# A nanobody against a DUF4843 domain-containing protein

The target is a DUF4843 domain-containing protein from Cytophagales.

Target sequence: MVEFQDAVVTSPATSLGKTYPIISVANGAGLQTRRINLVGRQRPNQESIKFSVDAKESTAVEGVHYTLEGGMVTLPANSSFGDCKFNILRAPSAAGTSVVLVLVLEGNGSDIKPNENYKRLGFRITL

Starting nanobody, numbered sequentially along the chain: DVQLQASGGGSVQAGGSLRLSCVASQNLPDNYYWGWYRQVPGSQRERVALIHRDLTWYAGSVEGRFTISRDNAKNSIYLQMNNLKPEDSAVYYCRAAGKRTYWGQGTQVTVSS

A model of the two together, with the target as the first chain:
């Protein structure tokens, strides 16, 4: 299983009324790197973990507020950790406003599944 | 379904001006993000100028030379490009994004020295 470390270590349940944490970030914050954990046996070969945006929970617009740069996390061979990387772009700013980006782990499309309890991580982008 | 039509490209000498237009086939909600993007063959498409309501953003390479504007009555955005440089040569694309994303067809801009 794969999971966001930030989701595992954060207090349960009530980040802004959501079942996943929401991390505050600035407009134009640039490259974000968030750890994912592989729970279970390490893999002998490199694995690619897909992540996507939860469109229902998100108000951020791709290519305006963020880009996923392909939406893949590399799990190195014989490792329990990978880095989820994405960019927070500089967008038209409006004081006192924000947008929300929620990332969802999808797994490797095979035998590495997301941990349903820790597959989401939110970002509130202050514009 | 919404379609975007970009126009106004052409060839111009360095120091010249062009005005790009992009029209949507239907009204879009006023919370949509509109913009111009450009691409040189072999490179990734880059953001040039964005507009959301009255709020704008410009790439550093074009700030002060390019102006994006919006005409809601005509379902259109424009890009006024002044003091054009050879490095501005690219295919320019308009985009409107919100719940859905719409791209226009490209319009070629060629700036000769």
């Amino acid at each position: 299983m794969v999971e966001f470390q930030d989701a595992v270590v954060t207090s349960p349940a009530t980040s802004l009324g959501k079942t996943y944490p929401i991390i505050s970030v600035a407009n134009g914050a640039g490259l974000q790197t968030r750890r994912i954990n592989l729970v279970g046996r390490q893999r002998p070969n490199q694995e690619s973990i897909k992540f996507s945006v939860d469109a229902k929970e998100s108000t951020a617009v791709e290519g305006v507020h963020y880009t996923l740069e392909g939406g893949m996390v590399t799990l190195p061979a014989n490792s329990s950790f990978g880095d989820c990387k994405f960019n927070i772009l500089r967008a038209p700013s409006a004081a006192g406003t924000s947008v929300v980006l929620v990332l969802v782990l999808e797994g490797n499309g095979s035998d590495i599944k997301p941990n349903e309890n820790y597959k989401r991580l939110g970002f509130r982008i202050t514009l | 379904d919404v379609q975007l039509q970009a126009s106004g490209g052409g060839s111009v000498q360095a120091g010249g001006s062009l005005r790009l237009s992009c029209v949507a086939s239907q009204n879009l909600p006023d919370n949509y993000y509109w913009g111009w993007y450009r691409q040189v063959p072999g490179s990734q498409r880059e953001r040039v100028a964005l507009i959301h309501r009255d709020l704008t953003w410009y790439a550093g390479s074009v700030e002060g030379r390019f102006t994006i504007s919006r005409d809601n009555a005509k379902n259109s955005i424009y890009l006024q490009m002044n003091n054009l440089k050879p490095e501005d040569s690219a295919v320019y694309y308009c985009r409107a994004a919100g719940k859905r994303t719409y791209w226009g067809q490209g319009t070629q801009v060629t700036v000769s020295s």

Every structure and effect described here comes from a computed prediction of the interface, not from a measurement.

## CDR1 and CDR2

Round 1 tried Y33->F in the binder's CDR1, and predicted binding was far weaker. Y33 had rested against target V61, V64 and H65 and formed a hydrogen bond with H65. With phenylalanine, the nanobody could not be placed reliably. Only a hydroxyl separates the two residues, which suggests that the hydrogen bond mattered.

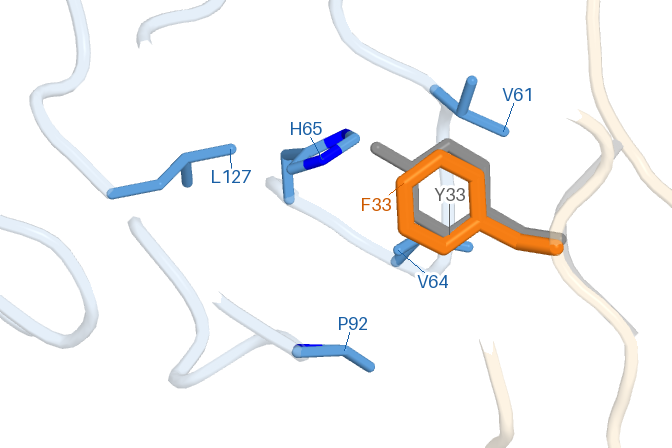
Y33->F near target V61, V64 and H65, with the old side chain in gray, the new one in orange and the target's residues in blue. In every panel, a dashed line is a polar contact in that particular model; the text goes by what most predictions agree on, which may be fewer bonds.

Round 2 made L50->F in CDR2, and this variant ranked far worse than the current lead, still the starting design. Leucine had lain against target P92, whereas phenylalanine left the binding mode uncertain. Both are hydrophobic, so the size or flat shape of the ring may have been the difficulty.

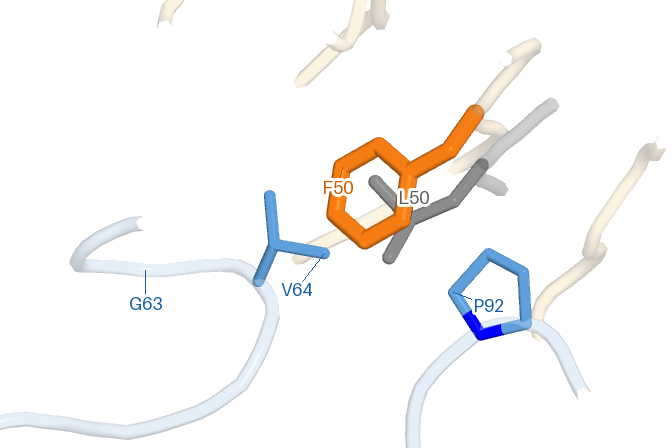
L50->F beside target G63, V64 and P92.

In round 3, L50->W + L55->Q was expected to be a much weaker binder. These CDR2 leucines had contacted target P92 and A94, respectively, and no dependable complex emerged without them. A bulky tryptophan would fit the concern raised by phenylalanine, but the two substitutions could not be judged separately.

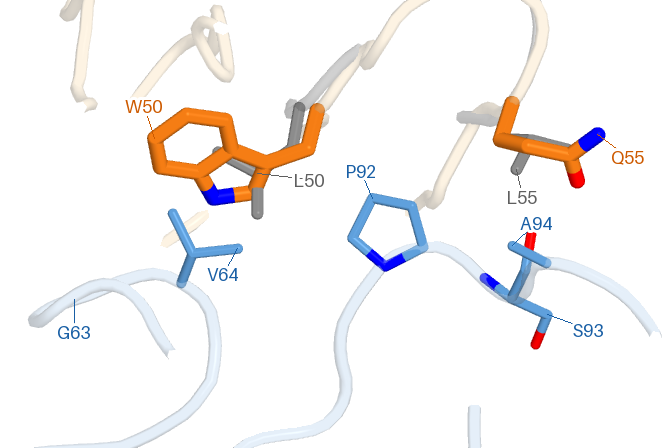
L50->W + L55->Q near target V64, P92, S93 and A94.

## The base of CDR3 and the neighbouring loops

Round 4 introduced R95->N in CDR3, and predicted binding was essentially unchanged. The arginine had made a salt bridge with target E62 and a hydrogen bond to its backbone, while the shorter, neutral asparagine kept no lasting contact. The charge pair apparently added little overall, as can happen when water competes for both partners. R95 stayed in the current lead.

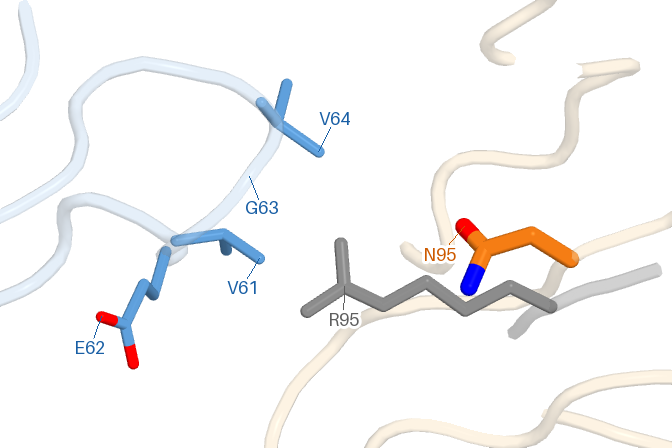
R95->N near target V61, E62 and G63.

With Y33->A in round 5, the design ranked far worse. Alanine has neither the ring that had covered target V61, V64 and H65 nor a side chain able to hydrogen-bond with H65. The model found no convincing arrangement of the two proteins, consistent with Y33 serving as an anchor.

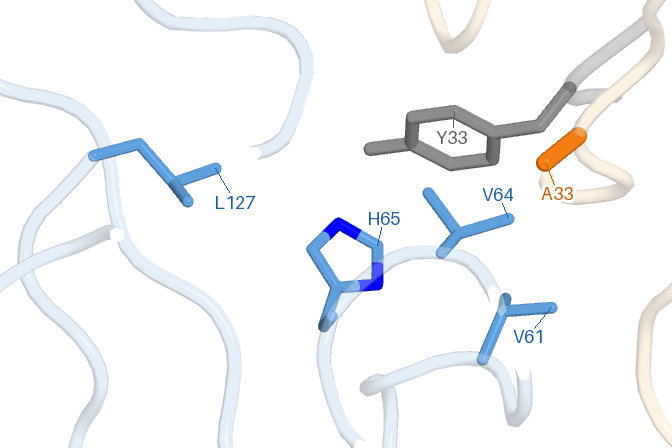
Y33->A facing target V61, V64 and H65.

Round 6 combined H52->Y + R95->Q, and predicted binding became far weaker. H52 in CDR2 had only grazed target P92, R95 had paired with target E62, and the variant had no trustworthy placement. Since the arginine had already proved replaceable, crowding by the larger tyrosine was a plausible cause, although neither substitution was tried alone.

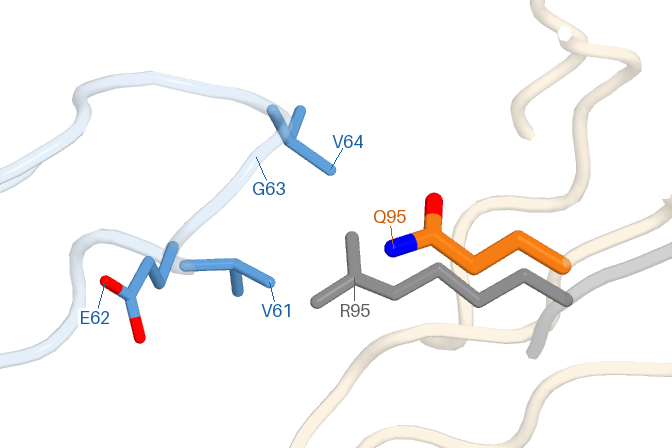
The R95->Q substitution near target V61, E62 and G63.

The pair in round 7, Y33->H + L50->R, ranked far worse as well. Histidine offered a smaller ring where tyrosine had met target V61, V64 and H65, and arginine brought a charge to where leucine had met the nonpolar ring of target P92. Either could have accounted for the loss of a well-defined complex.

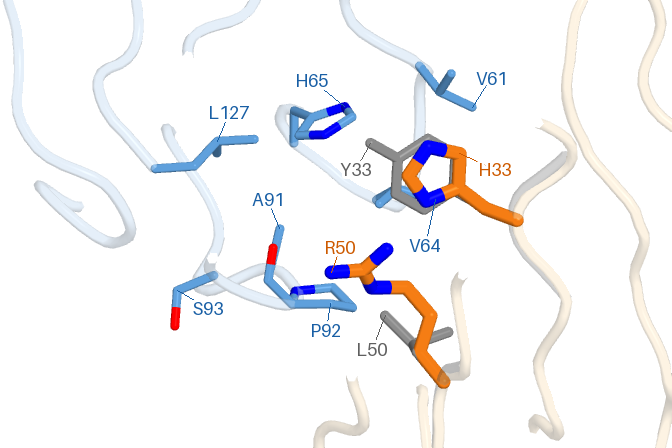
Y33->H + L50->R laid onto the earlier design's pose, near target V61, V64, H65 and P92.

Round 8 placed A97->E in CDR3, giving what was expected to be a far weaker binder. Alanine had made only glancing contact with target V61, and the glutamate variant could not be positioned with confidence. A longer, negative side chain may have been a poor match for that valine and the acidic target E62 beside it. Even a lightly used position can have little tolerance for change.

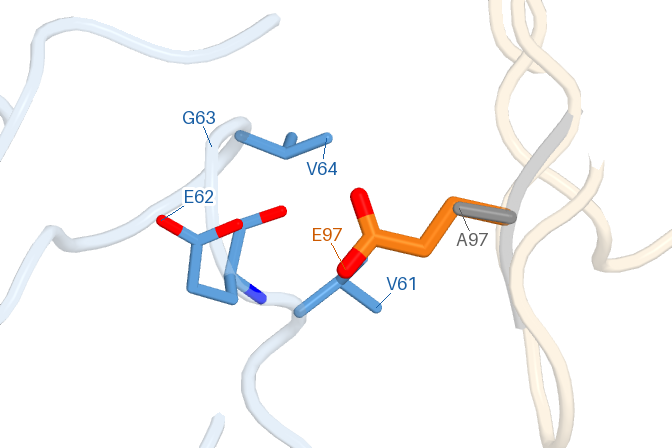
A97->E laid onto the earlier design's pose, near target V61, E62 and V64.

## CDR2 and CDR3 beside the target's loops

In round 9, L50->M ranked worse. Methionine retained leucine's contact with target P92 and also reached V64, while binder L55 picked up target S93. The added contacts did not explain the decline. One possibility is that a flexible, unbranched side chain paid more to settle into place.

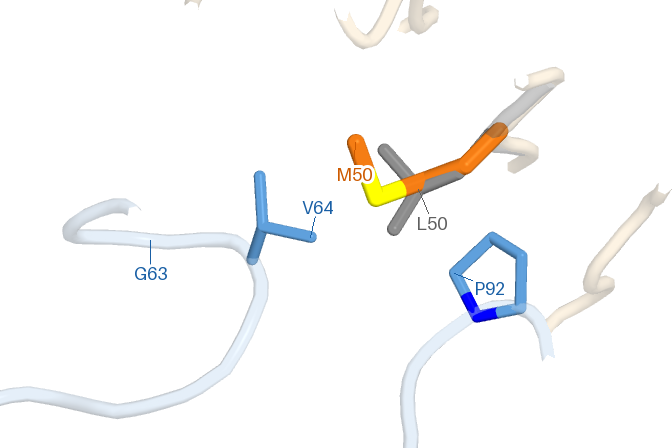
L50->M beside target G63, V64 and P92.

Round 10 tried L50->G, for which predicted binding was much weaker. Glycine removed the side chain that had leaned on target P92, and the complex became uncertain. Together with the phenylalanine result, this suggested a space that needed filling but could not accept just any hydrophobic shape.

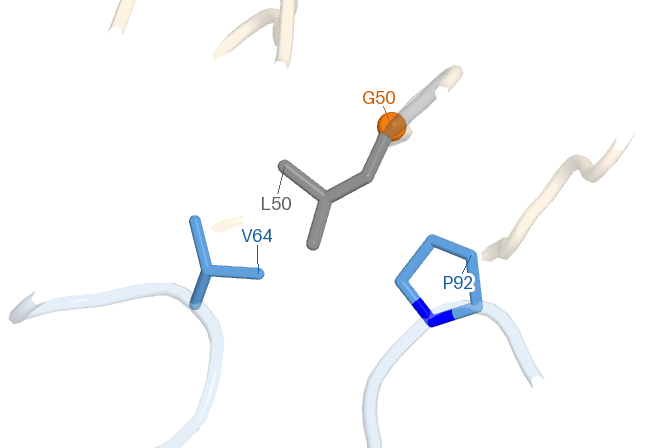
L50->G laid onto the earlier design's pose, near target V64 and P92.

For G98->Y in round 11, predicted binding was stronger, and this CDR3 variant became the current lead. Glycine had scarcely reached target V61, whereas tyrosine settled against it. Next door, binder K99 gained hydrogen bonds to the backbone of target A55 and S58. The benefit could have come from the ring itself or from a loop that, without its flexible glycine, held K99 in a better position.

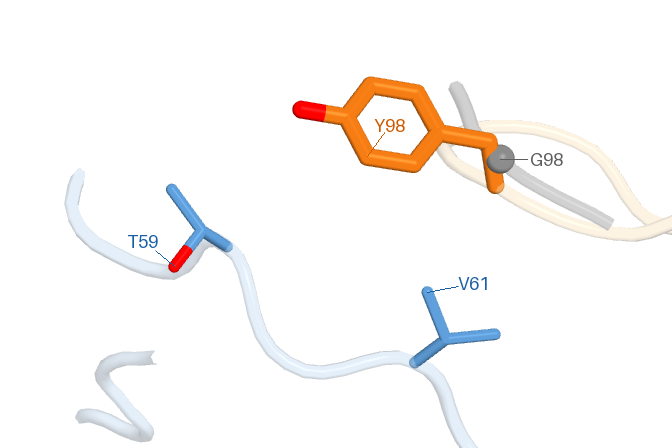
G98->Y beside target T59 and V61.

Round 12 added R95->V to that design, and the result ranked worse. Valine lost the salt bridge and backbone hydrogen bond to target E62 and made no persistent contact of its own. Asparagine had lost the same interactions without a clear cost, so their absence was not a sufficient explanation. The site may prefer a polar residue, though the two substitutions were made in different leads.

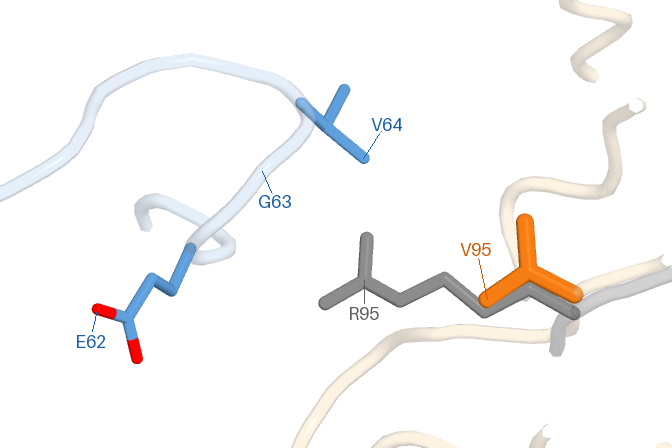
R95->V near target E62, G63 and V64.

Y33->S, in round 13, was expected to be a far weaker binder than the current lead. No reliable complex replaced the one in which Y33 had engaged target V61, V64 and H65. Serine has a hydroxyl, but on a very short side chain. Since phenylalanine had also fared badly, the position seemed to need both the ring and the hydroxyl at its tip.

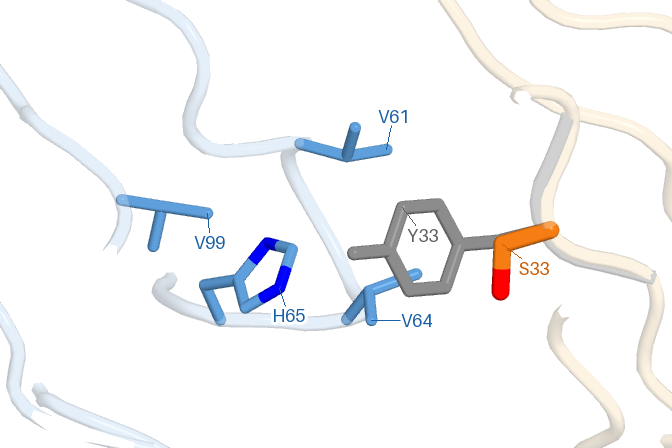
Y33->S laid onto the earlier design's pose, facing target V61, V64 and H65.

Round 14 made L50->I, which ranked better and joined Y98 in the current lead. Isoleucine contacted both target V64 and P92, where leucine had contacted only P92, and binder W57 gained a contact with target A91. Methionine had reached the same two residues and ranked worse, so reaching V64 was not enough. Isoleucine, as large as leucine but branched closer to the backbone, probably offered a firmer fit.

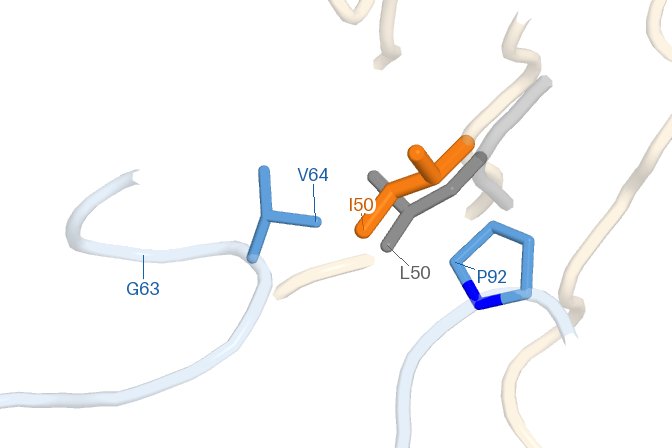
L50->I beside target G63, V64 and P92.

After Y98->S in round 15, the design ranked about level with the current lead, which kept its tyrosine. Y98 had by then been lying against target T59 and V61, while serine only brushed V61. Losing the ring at so little cost suggested that the gain in round 11 owed more to replacing glycine, and perhaps steadying the loop, than to aromatic packing.

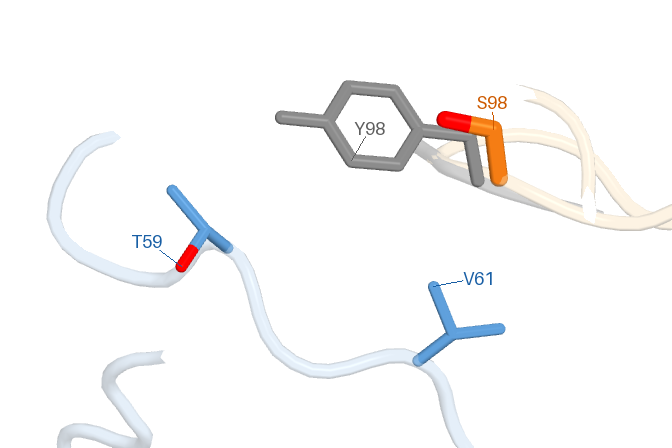
Y98->S beside target T59 and V61.

Round 16 paired L55->N + Y58->H in CDR2, and predicted binding was stronger, so both substitutions entered the current lead. Leucine had contacted target A94, and asparagine lay against both S93 and A94. A small polar side chain may have suited this serine-containing stretch of loop. Binder position 58 had no consistent target contact before or after, but an indirect effect was possible, so neither substitution could take the credit alone.

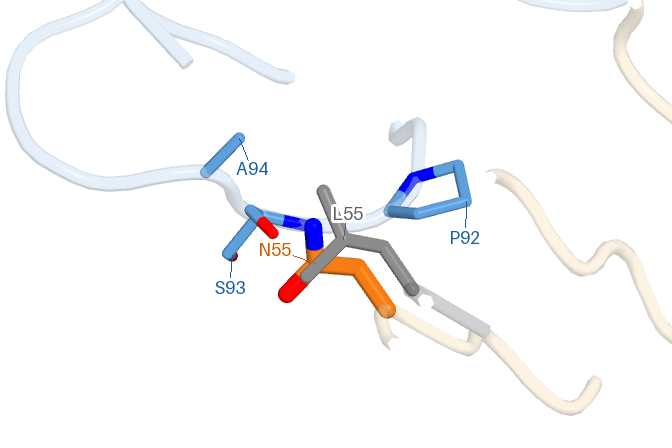
The L55->N substitution near target P92, S93 and A94.

## The complete interface

The best design carried L50->I + L55->N + Y58->H + G98->Y. It ranked far better than the starting nanobody, and its interface was predicted with confidence.

Final sequence: DVQLQASGGGSVQAGGSLRLSCVASQNLPDNYYWGWYRQVPGSQRERVAIIHRDNTWHAGSVEGRFTISRDNAKNSIYLQMNNLKPEDSAVYYCRAAYKRTYWGQGTQVTVSS

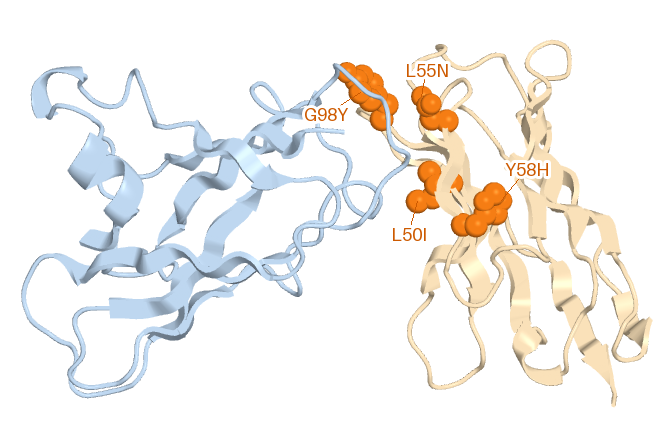
The whole final complex, with the target in pale blue, the binder in pale orange and the side chains that differ from the start as orange spheres.

What the predictions favored was a binder that held two target loops, around V61 to H65 and L89 to A94. Binder position 33 called for tyrosine, with a ring against target V61, V64 and H65 and a hydrogen bond to H65. Position 50 called for a medium-sized, branched hydrophobic residue against target P92, with isoleucine the best of those tried.

Three binder residues supported these contacts and were never varied, so their importance went untested. Framework Y37 hydrogen-bonded to the backbone of target G63. Framework R47 did the same with target V64 and R90 while resting on L89, and W57 in CDR2 lay against target R90 and P92.

Elsewhere the predictions allowed more latitude. Binder position 95, facing target E62, accepted arginine or asparagine. Position 98 favored tyrosine over glycine, with serine doing about as well as tyrosine, and K99 beside it bonded to the backbone of target A55 and S58. Asparagine at 55, against target S93 and A94, was favored in company with histidine at 58.

The predictions argued against replacing binder Y33, against phenylalanine, glycine or methionine at 50, and against valine at 95 or glutamate at 97. Tryptophan or arginine at 50 and tyrosine at 52 also warranted caution, although each appeared only alongside another substitution.